Researcher: The target is lipoate protein ligase from Aquificaceae: MIEVRTGAENMTIDWENLLALEEGRREPTKRIYMWSEPTISIGYSQKPREFALPVIRRPTGGGALVHGWDISFSLVDYKEVWGRSFTDIYRNFSERLVDTFRKMGINVELHKQRGNQTHHYFCFFYPNFGELTVGGKKFVACAMRTLKTAFLVHGSVFLNFDYFMLSQITQVPQEELKGRIVCAEEMGLGKEEILQVLCESL

The starting nanobody, numbered sequentially along its chain, is: QVQLVESGGGLVQPGGSLRLSCVDSRSDLSLYITNWYRQAPGKERELVAALFDDTSKIYADSVKGRFTISRDNAKNTVYLQMRDLKPEDTAVYYCNLVSDESGEVSPWGQGTQVTVSS

Computed backbone of the complex, before any changes:
Amino acid sequence: MIEVRTGAENMTIDWENLLALEEGRREPTKRIYMWSEPTISIGYSQKPREFALPVIRRPTGGGALVHGWDISFSLVDYKEVWGRSFTDIYRNFSERLVDTFRKMGINVELHKQRGNQTHHYFCFFYPNFGELTVGGKKFVACAMRTLKTAFLVHGSVFLNFDYFMLSQITQVPQEELKGRIVCAEEMGLGKEEILQVLCESL
Amino acid sequence: QVQLVESGGGLVQPGGSLRLSCVDSRSDLSLYITNWYRQAPGKERELVAALFDDTSKIYADSVKGRFTISRDNAKNTVYLQMRDLKPEDTAVYYCNLVSDESGEVSPWGQGTQVTVSS
């Protein structure tokens, strides 16, 4: 069953799971979750801004992301299982997602270039290294944090957009959004197919 | 040997306030992520708050709006300001550090007891 929790709960659980694994208090964990209300998450170092939605800070980097139309996931595991460096771990995780989507007939691509759009408050609209696209449009957003022996990777698969609401929240015209992002519903996929990919990939 | 020392606990009535302190004589705490945890009898230790930097903080839902985590760089001290205390807040409170550079997590200290009772 998919967990449904507030942004504060989701981010606190992800952070605590990472700390607990690093400290030897817990085993590796994985979560598939949704947000109980539309929420903006902001990266670890972002300056907060006021929005008409709740705003929550992530323990991971990156730009702001609008939640409420996505299925989110997290994986907390030991670095040595996945790779030697931040980049290797991130790539290997993202490639597992790519492989699983492709087995389902969904032609996602792993974005391999650094994004050049750090001046936008919302990184939601530009793919960065390790994120997944379909036809050049962002489909899966990810962020990662490492400790000495453990890491947290978490992210969101875009499920079903309300382009009008997203346009209002982000102040980006709907047509520009449609050129930058894509969701599962637009590809004929539902919540159950995305859940299957996440269960097989994590 | 230097290690984290928690202090500032005590007995208070419901609705009261306490300010907990976390210090380490060998470490510049501005270089670390500081976490506050609590552990009630018979329960698992739980994260209460985390301070990533002066503007980057996480709070558990159960304490949001009542607890404030902060750092005083001049005193090299991280605080947990607890207000509107409830019997459910009764626990031993611990801090630990995460090195931003290495990702290492500090050992646990002795903690400081907070008791909220009428």

Modeller: Every structure and binding outcome here is a prediction, with no measurement behind it.

Researcher: The first step makes S102->V and V105->N in the binder's CDR3. S102 grazes target L147 and K148, while V105 rests against target E22 and E23. What happens?

Modeller: The variant is less likely to bind, by the model, and has no reliable pose. A polar amide may suit position 105 poorly, but either mutation could be responsible.

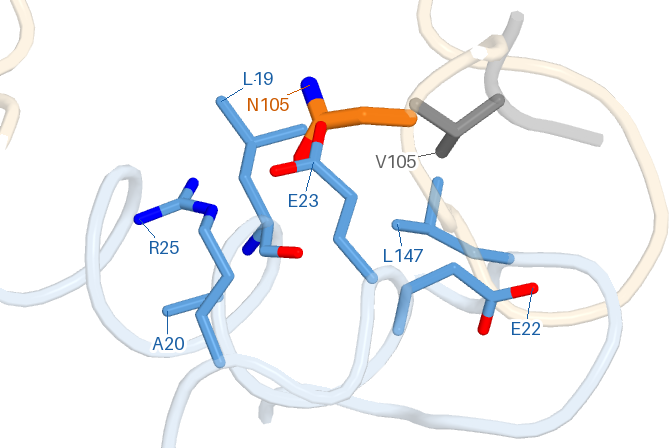
V105->N overlaid on the earlier pose near target L19, E22 and E23, with the old side chain gray, the new one orange and target residues blue. Dashes in these pictures mark polar contacts in a single prediction; a bond that most other predictions lack is treated as absent in the text.

Researcher: Next come K57->A in CDR2, where the lysine only brushes target R57, and V105->I, at that same contact with E22 and E23.

Modeller: A large predicted gain, and this becomes the template. A57 remains peripheral, while I105 also reaches target L19. Binder Y37 now hydrogen-bonds to target E16, whose bond to the binder's L47 backbone disappears. Fuller hydrophobic packing could help, as could removing a positive charge near an arginine; the two aren't separated.

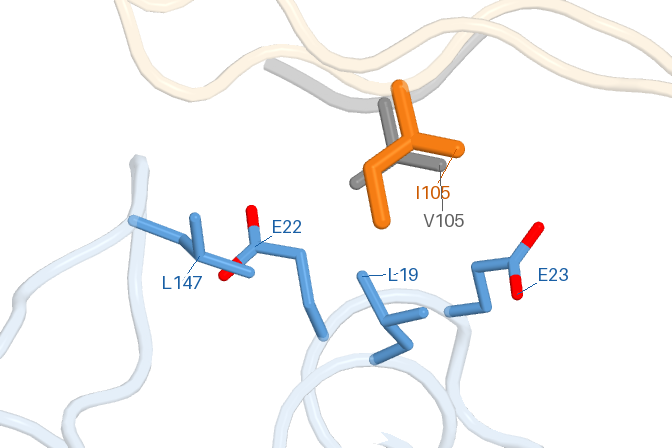
V105->I beside target L19, E22, E23 and L147.

Researcher: What about S106->P? That CDR3 serine hardly meets target E23.

Modeller: A large predicted loss, with no dependable placement. Proline restricts the backbone and may disturb neighbouring I105.

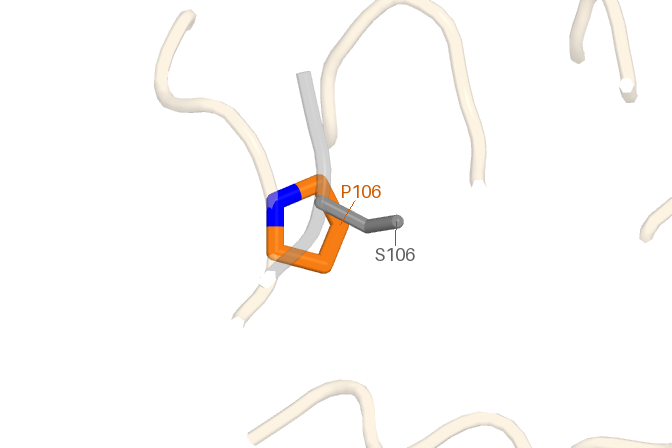
S106->P overlaid on the earlier pose, with no target residue close enough to draw.

Researcher: And S102->L alone, at the fringe of target L147 and K148?

Modeller: Much less likely to bind, by the model. Leucine stays just as marginal, so the contacts don't explain the drop.

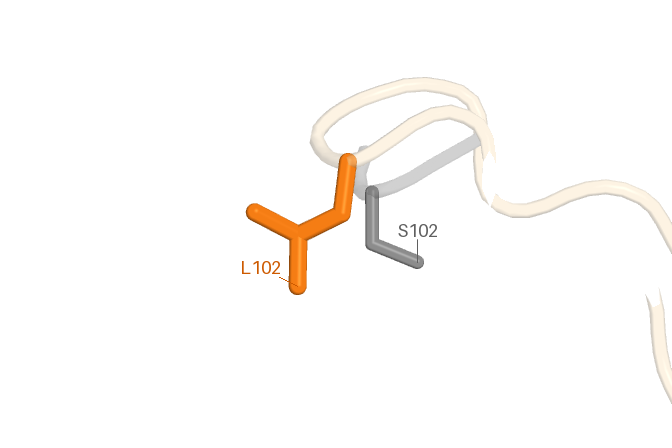
S102->L, with no target residue within drawing range.

Researcher: Binder G103 makes a backbone-to-backbone hydrogen bond with target K148. How does G103->S fare?

Modeller: The predicted loss is large, and the pose is uncertain. Glycine may allow a CDR3 turn that serine adopts less comfortably.

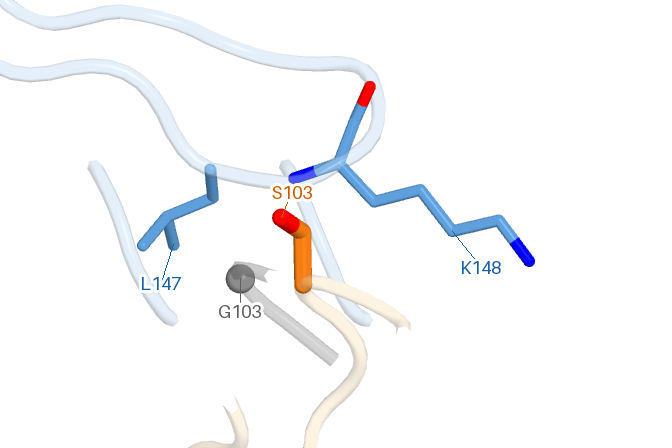
G103->S overlaid on the earlier pose beside target L147 and K148.

Researcher: Take I33->V in CDR1 with T55->G in CDR2. I33 lies against target W15, and T55 skims target R57.

Modeller: Together they bring a large predicted loss. V33 still touches W15, while G55 has no lasting contact. Thinner packing or a looser loop could be the cause.

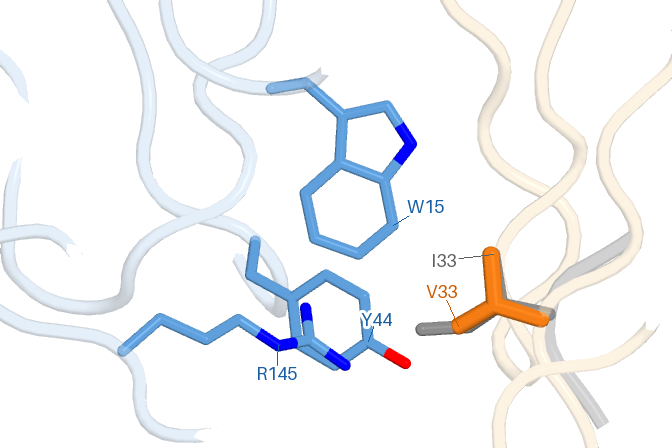
I33->V near target W15, Y44 and R145.

Researcher: Now S56->L in CDR2. The serine hydrogen-bonds to the target's Y44 backbone and to its R57, which it also leans on.

Modeller: By the model, that is far less likely to bind. Leucine packs against target I42 and R57 but forfeits those hydrogen bonds, and binder G103 loses its bond to target K148. The site probably needs a small polar group.

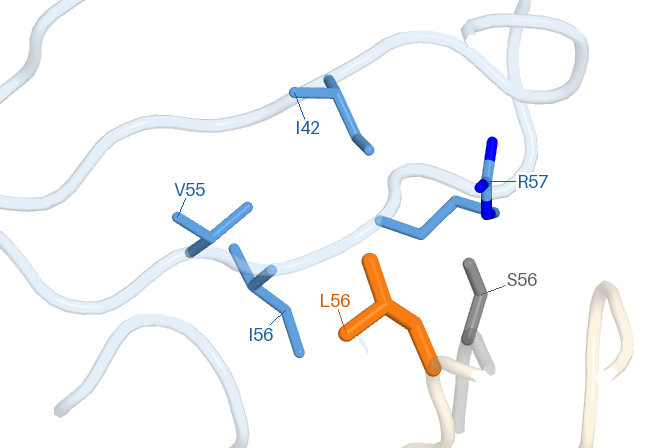
S56->L near target I42, I56 and R57, with the old binder overlaid on the new pose.

Researcher: What of N35->H in CDR1 plus I105->L? N35 hydrogen-bonds to target W15, and I105 covers target L19, E22 and E23.

Modeller: A large predicted loss, leaving no trustworthy pose. Histidine may crowd W15, or leucine's different branching may fit poorly; this step can't tell which.

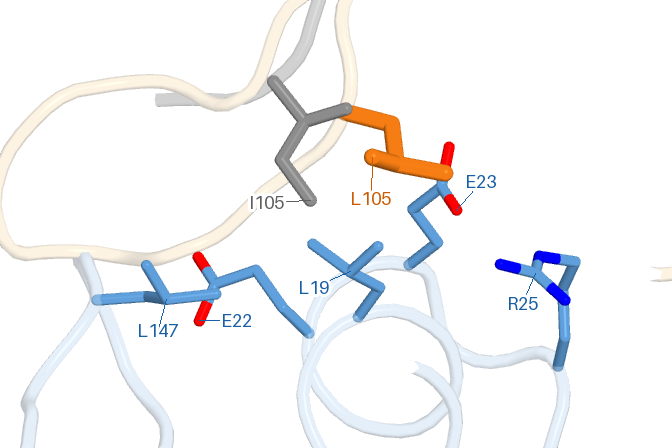
I105->L overlaid on the earlier pose near target L19, E22 and E23.

Researcher: In CDR2, D53 only just reaches target Y44. What does D53->E do?

Modeller: It is more likely to bind, by the model, and becomes the template. E53 settles against target S45. The extra methylene plausibly bridges a gap while keeping the charge.

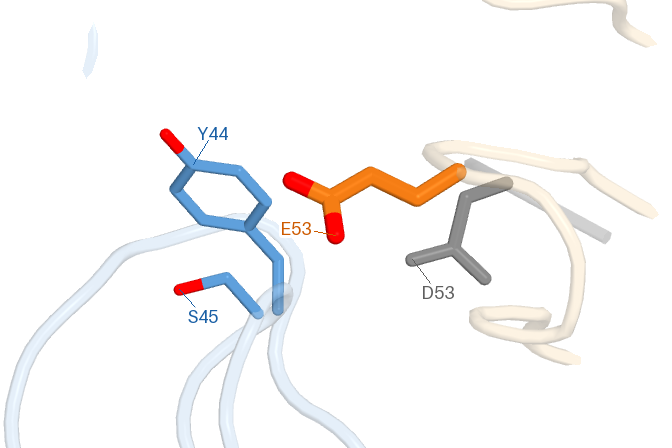
D53->E beside target Y44 and S45.

Researcher: Then D100->I, at a CDR3 position with no consistent target contact in this template?

Modeller: The prediction is about level, so the template stays. Isoleucine finds no partner either. Binder E53 trades target S45 for a salt bridge with target R145, while binder S56 loses its hydrogen bond to target R57. Those shifts may offset each other.

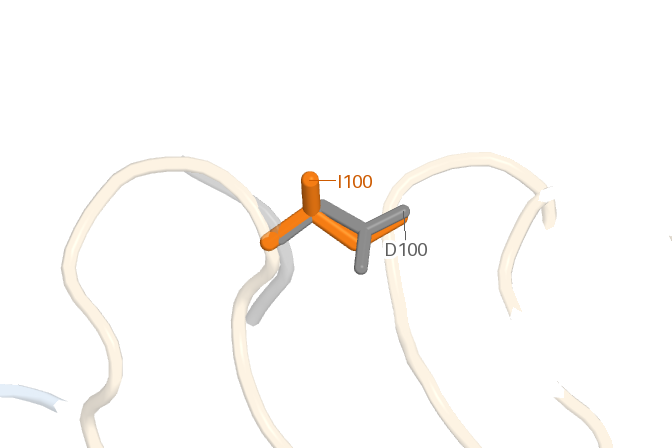
D100->I, with no target residue near enough to show.

Researcher: G103->S comes up on this template too, where glycine still bonds to the target's K148 backbone.

Modeller: A predicted loss again, though smaller. Serine rests against target L147 and K148 without the backbone bond, and binder E104 stops packing against K148. That also fits a turn best served by glycine.

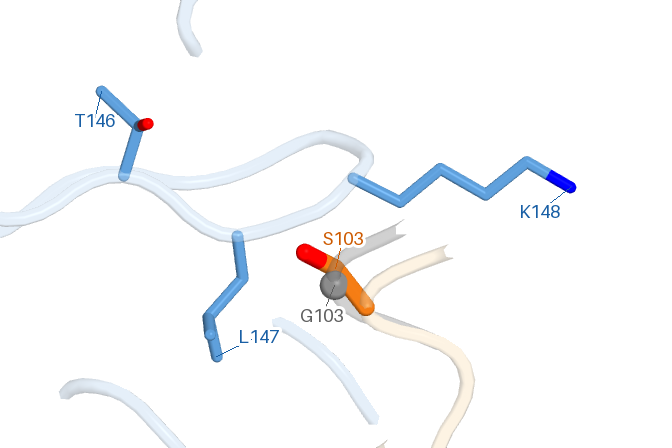
G103->S beside target T146, L147 and K148.

Researcher: How about V98->K in CDR3? The valine lightly contacts target W15, L19 and L147.

Modeller: It is much less likely to bind, by the model, with no convincing arrangement. A long, charged side chain is probably costly among those hydrophobic residues.

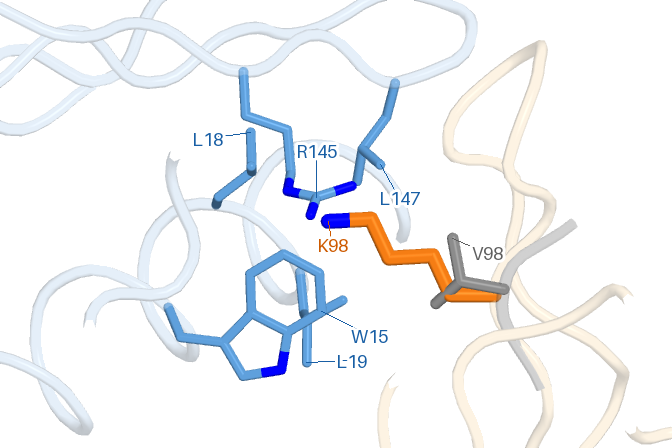
V98->K overlaid on the earlier pose near target W15, L19, R145 and L147.

Researcher: CDR2's I58 sits against target T12, W15 and R57. What follows from I58->L?

Modeller: A predicted gain, carried forward as the template. Leucine keeps T12 and W15 and exchanges R57 for target M11 and I56, while binder F52 picks up R57. Branching farther from the backbone seems to suit this hydrophobic patch.

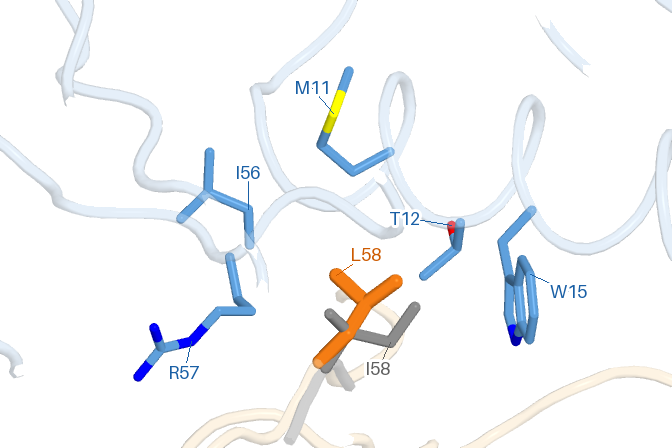
I58->L among target M11, T12, W15, I56 and R57.

Researcher: Consider D54->G with A57->P, both in CDR2. D54 has no regular partner, and A57 grazes target R57.

Modeller: The pair gives a large predicted loss. Both new residues touch the target only faintly, and binder Y37 loses its hydrogen bonds to target E16 and R25. Altered loop geometry may shift the whole binder.

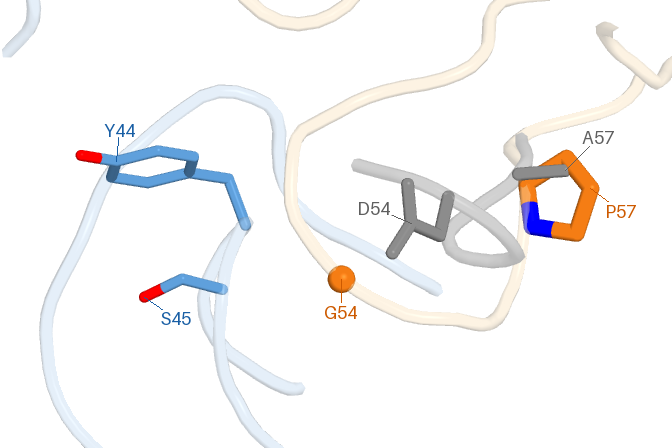
D54->G and A57->P with target Y44 and S45, the old binder overlaid on the new pose.

Researcher: And E53->K with S56->Y? E53 lies against target Y44 and S45, and S56 bonds to the target's Y44 backbone and R57.

Modeller: Far less likely to bind, by the model. K53 scarcely reaches Y44, and Y56 packs against target I56 and R57 without serine's hydrogen bonds. That echoes leucine at 56, though the charge reversal may also matter.

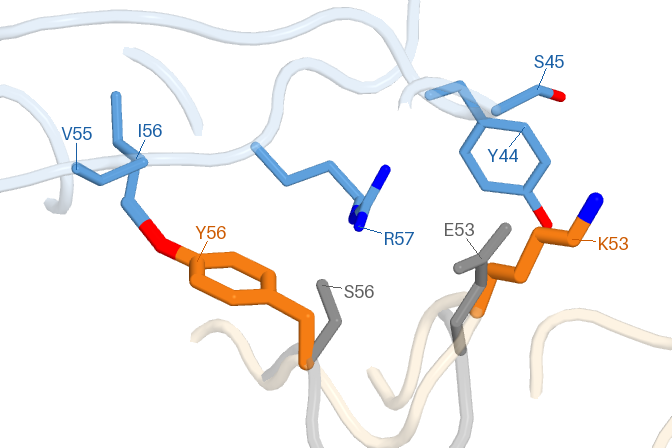
S56->Y and E53->K near target Y44, S45, I56 and R57, with the old binder overlaid on the new pose.

Researcher: What about T55->D, where the binder's threonine just brushes target R57?

Modeller: A large predicted loss. Aspartate forms no stable contact, and binder E53 leaves target S45. Placing another acid beside binder E53 and D54 might distort CDR2.

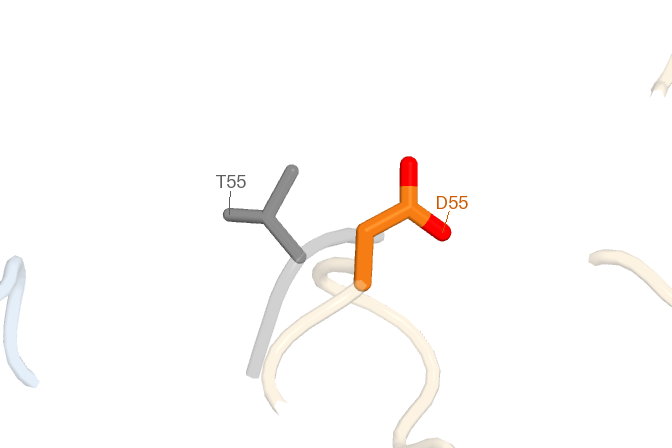
T55->D, with no target residue close enough to appear.

Researcher: CDR2's F52 nestles against target W15, Y44, R57 and P59. How does F52->M compare?

Modeller: The model makes it much less likely to bind. Methionine keeps Y44 and P59 but loses W15 and R57, and binder Y37 lets go of target E16. A flexible chain probably can't replace the ring's broad, flat surface.

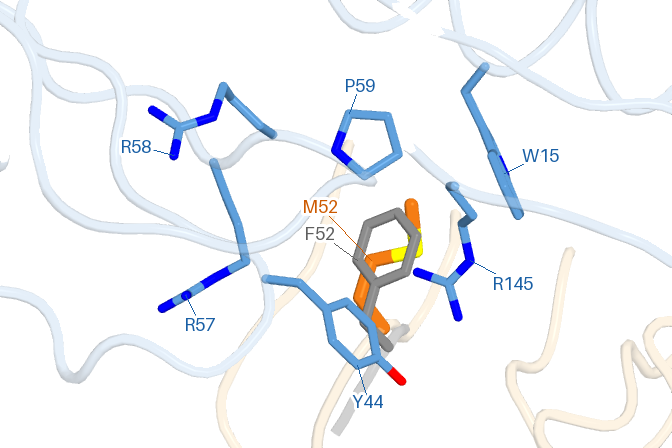
F52->M near target W15, Y44, R57 and P59.

Researcher: And L58->E, where the binder's leucine meets target M11, T12, W15 and I56?

Modeller: A large predicted loss, with no well-defined pose. Burying a carboxylate in that largely nonpolar patch is the likely problem.

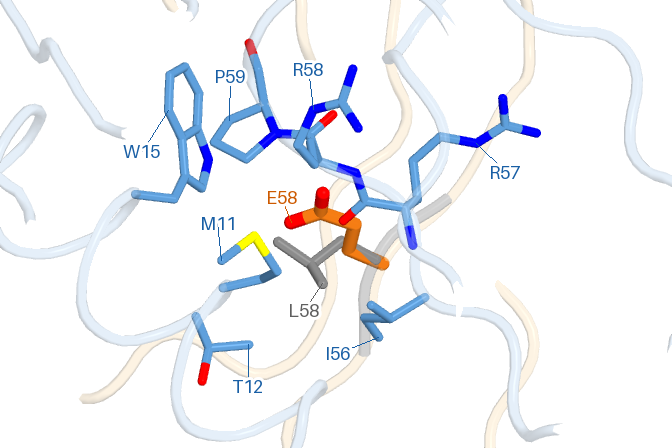
L58->E overlaid on the earlier pose among target M11, T12, W15 and I56.

Researcher: Which design comes out best, and what does this target want?

Modeller: The template with D53->E, K57->A, I58->L and V105->I, a large predicted gain over the start, with a confidently modelled interface: QVQLVESGGGLVQPGGSLRLSCVDSRSDLSLYITNWYRQAPGKERELVAALFEDTSALYADSVKGRFTISRDNAKNTVYLQMRDLKPEDTAVYYCNLVSDESGEISPWGQGTQVTVSS

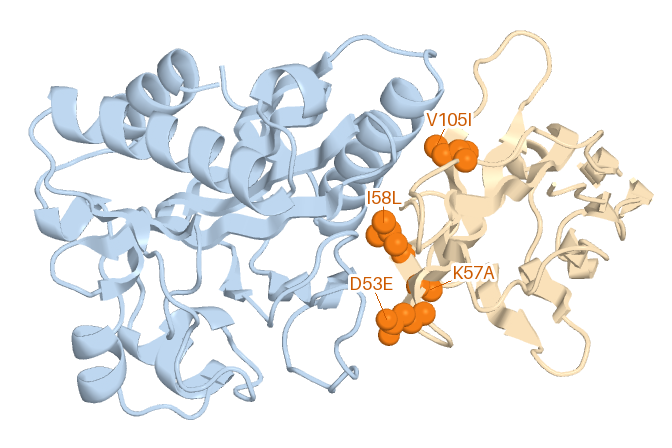
The whole final complex, with the target pale blue, the binder pale orange and side chains that differ from the start as orange spheres.

The predictions favor hydrophobic packing around target W15, supplied by binder I33, L47, an aromatic F52 and leucine at 58. Isoleucine at 105 covers target L19, E22 and E23, although its benefit appears only alongside K57->A.

Around that packing, they favor a small hydrogen-bonding serine at binder 56, glutamate at 53 reaching target Y44 and S45, and glycine at 103 for the backbone bond to target K148. The best design also has hydrogen bonds from binder N35 to target W15 and from binder Y37 to target E16 and R25, plus a salt bridge from binder E104 to target K148.

They disfavor charge at binder 58 or 98, bulk at 56, losing the ring at 52 and proline at 106. Light contact is no guarantee of freedom: position 100 tolerates isoleucine, but leucine at 102 and aspartate at 55 each bring a large predicted loss.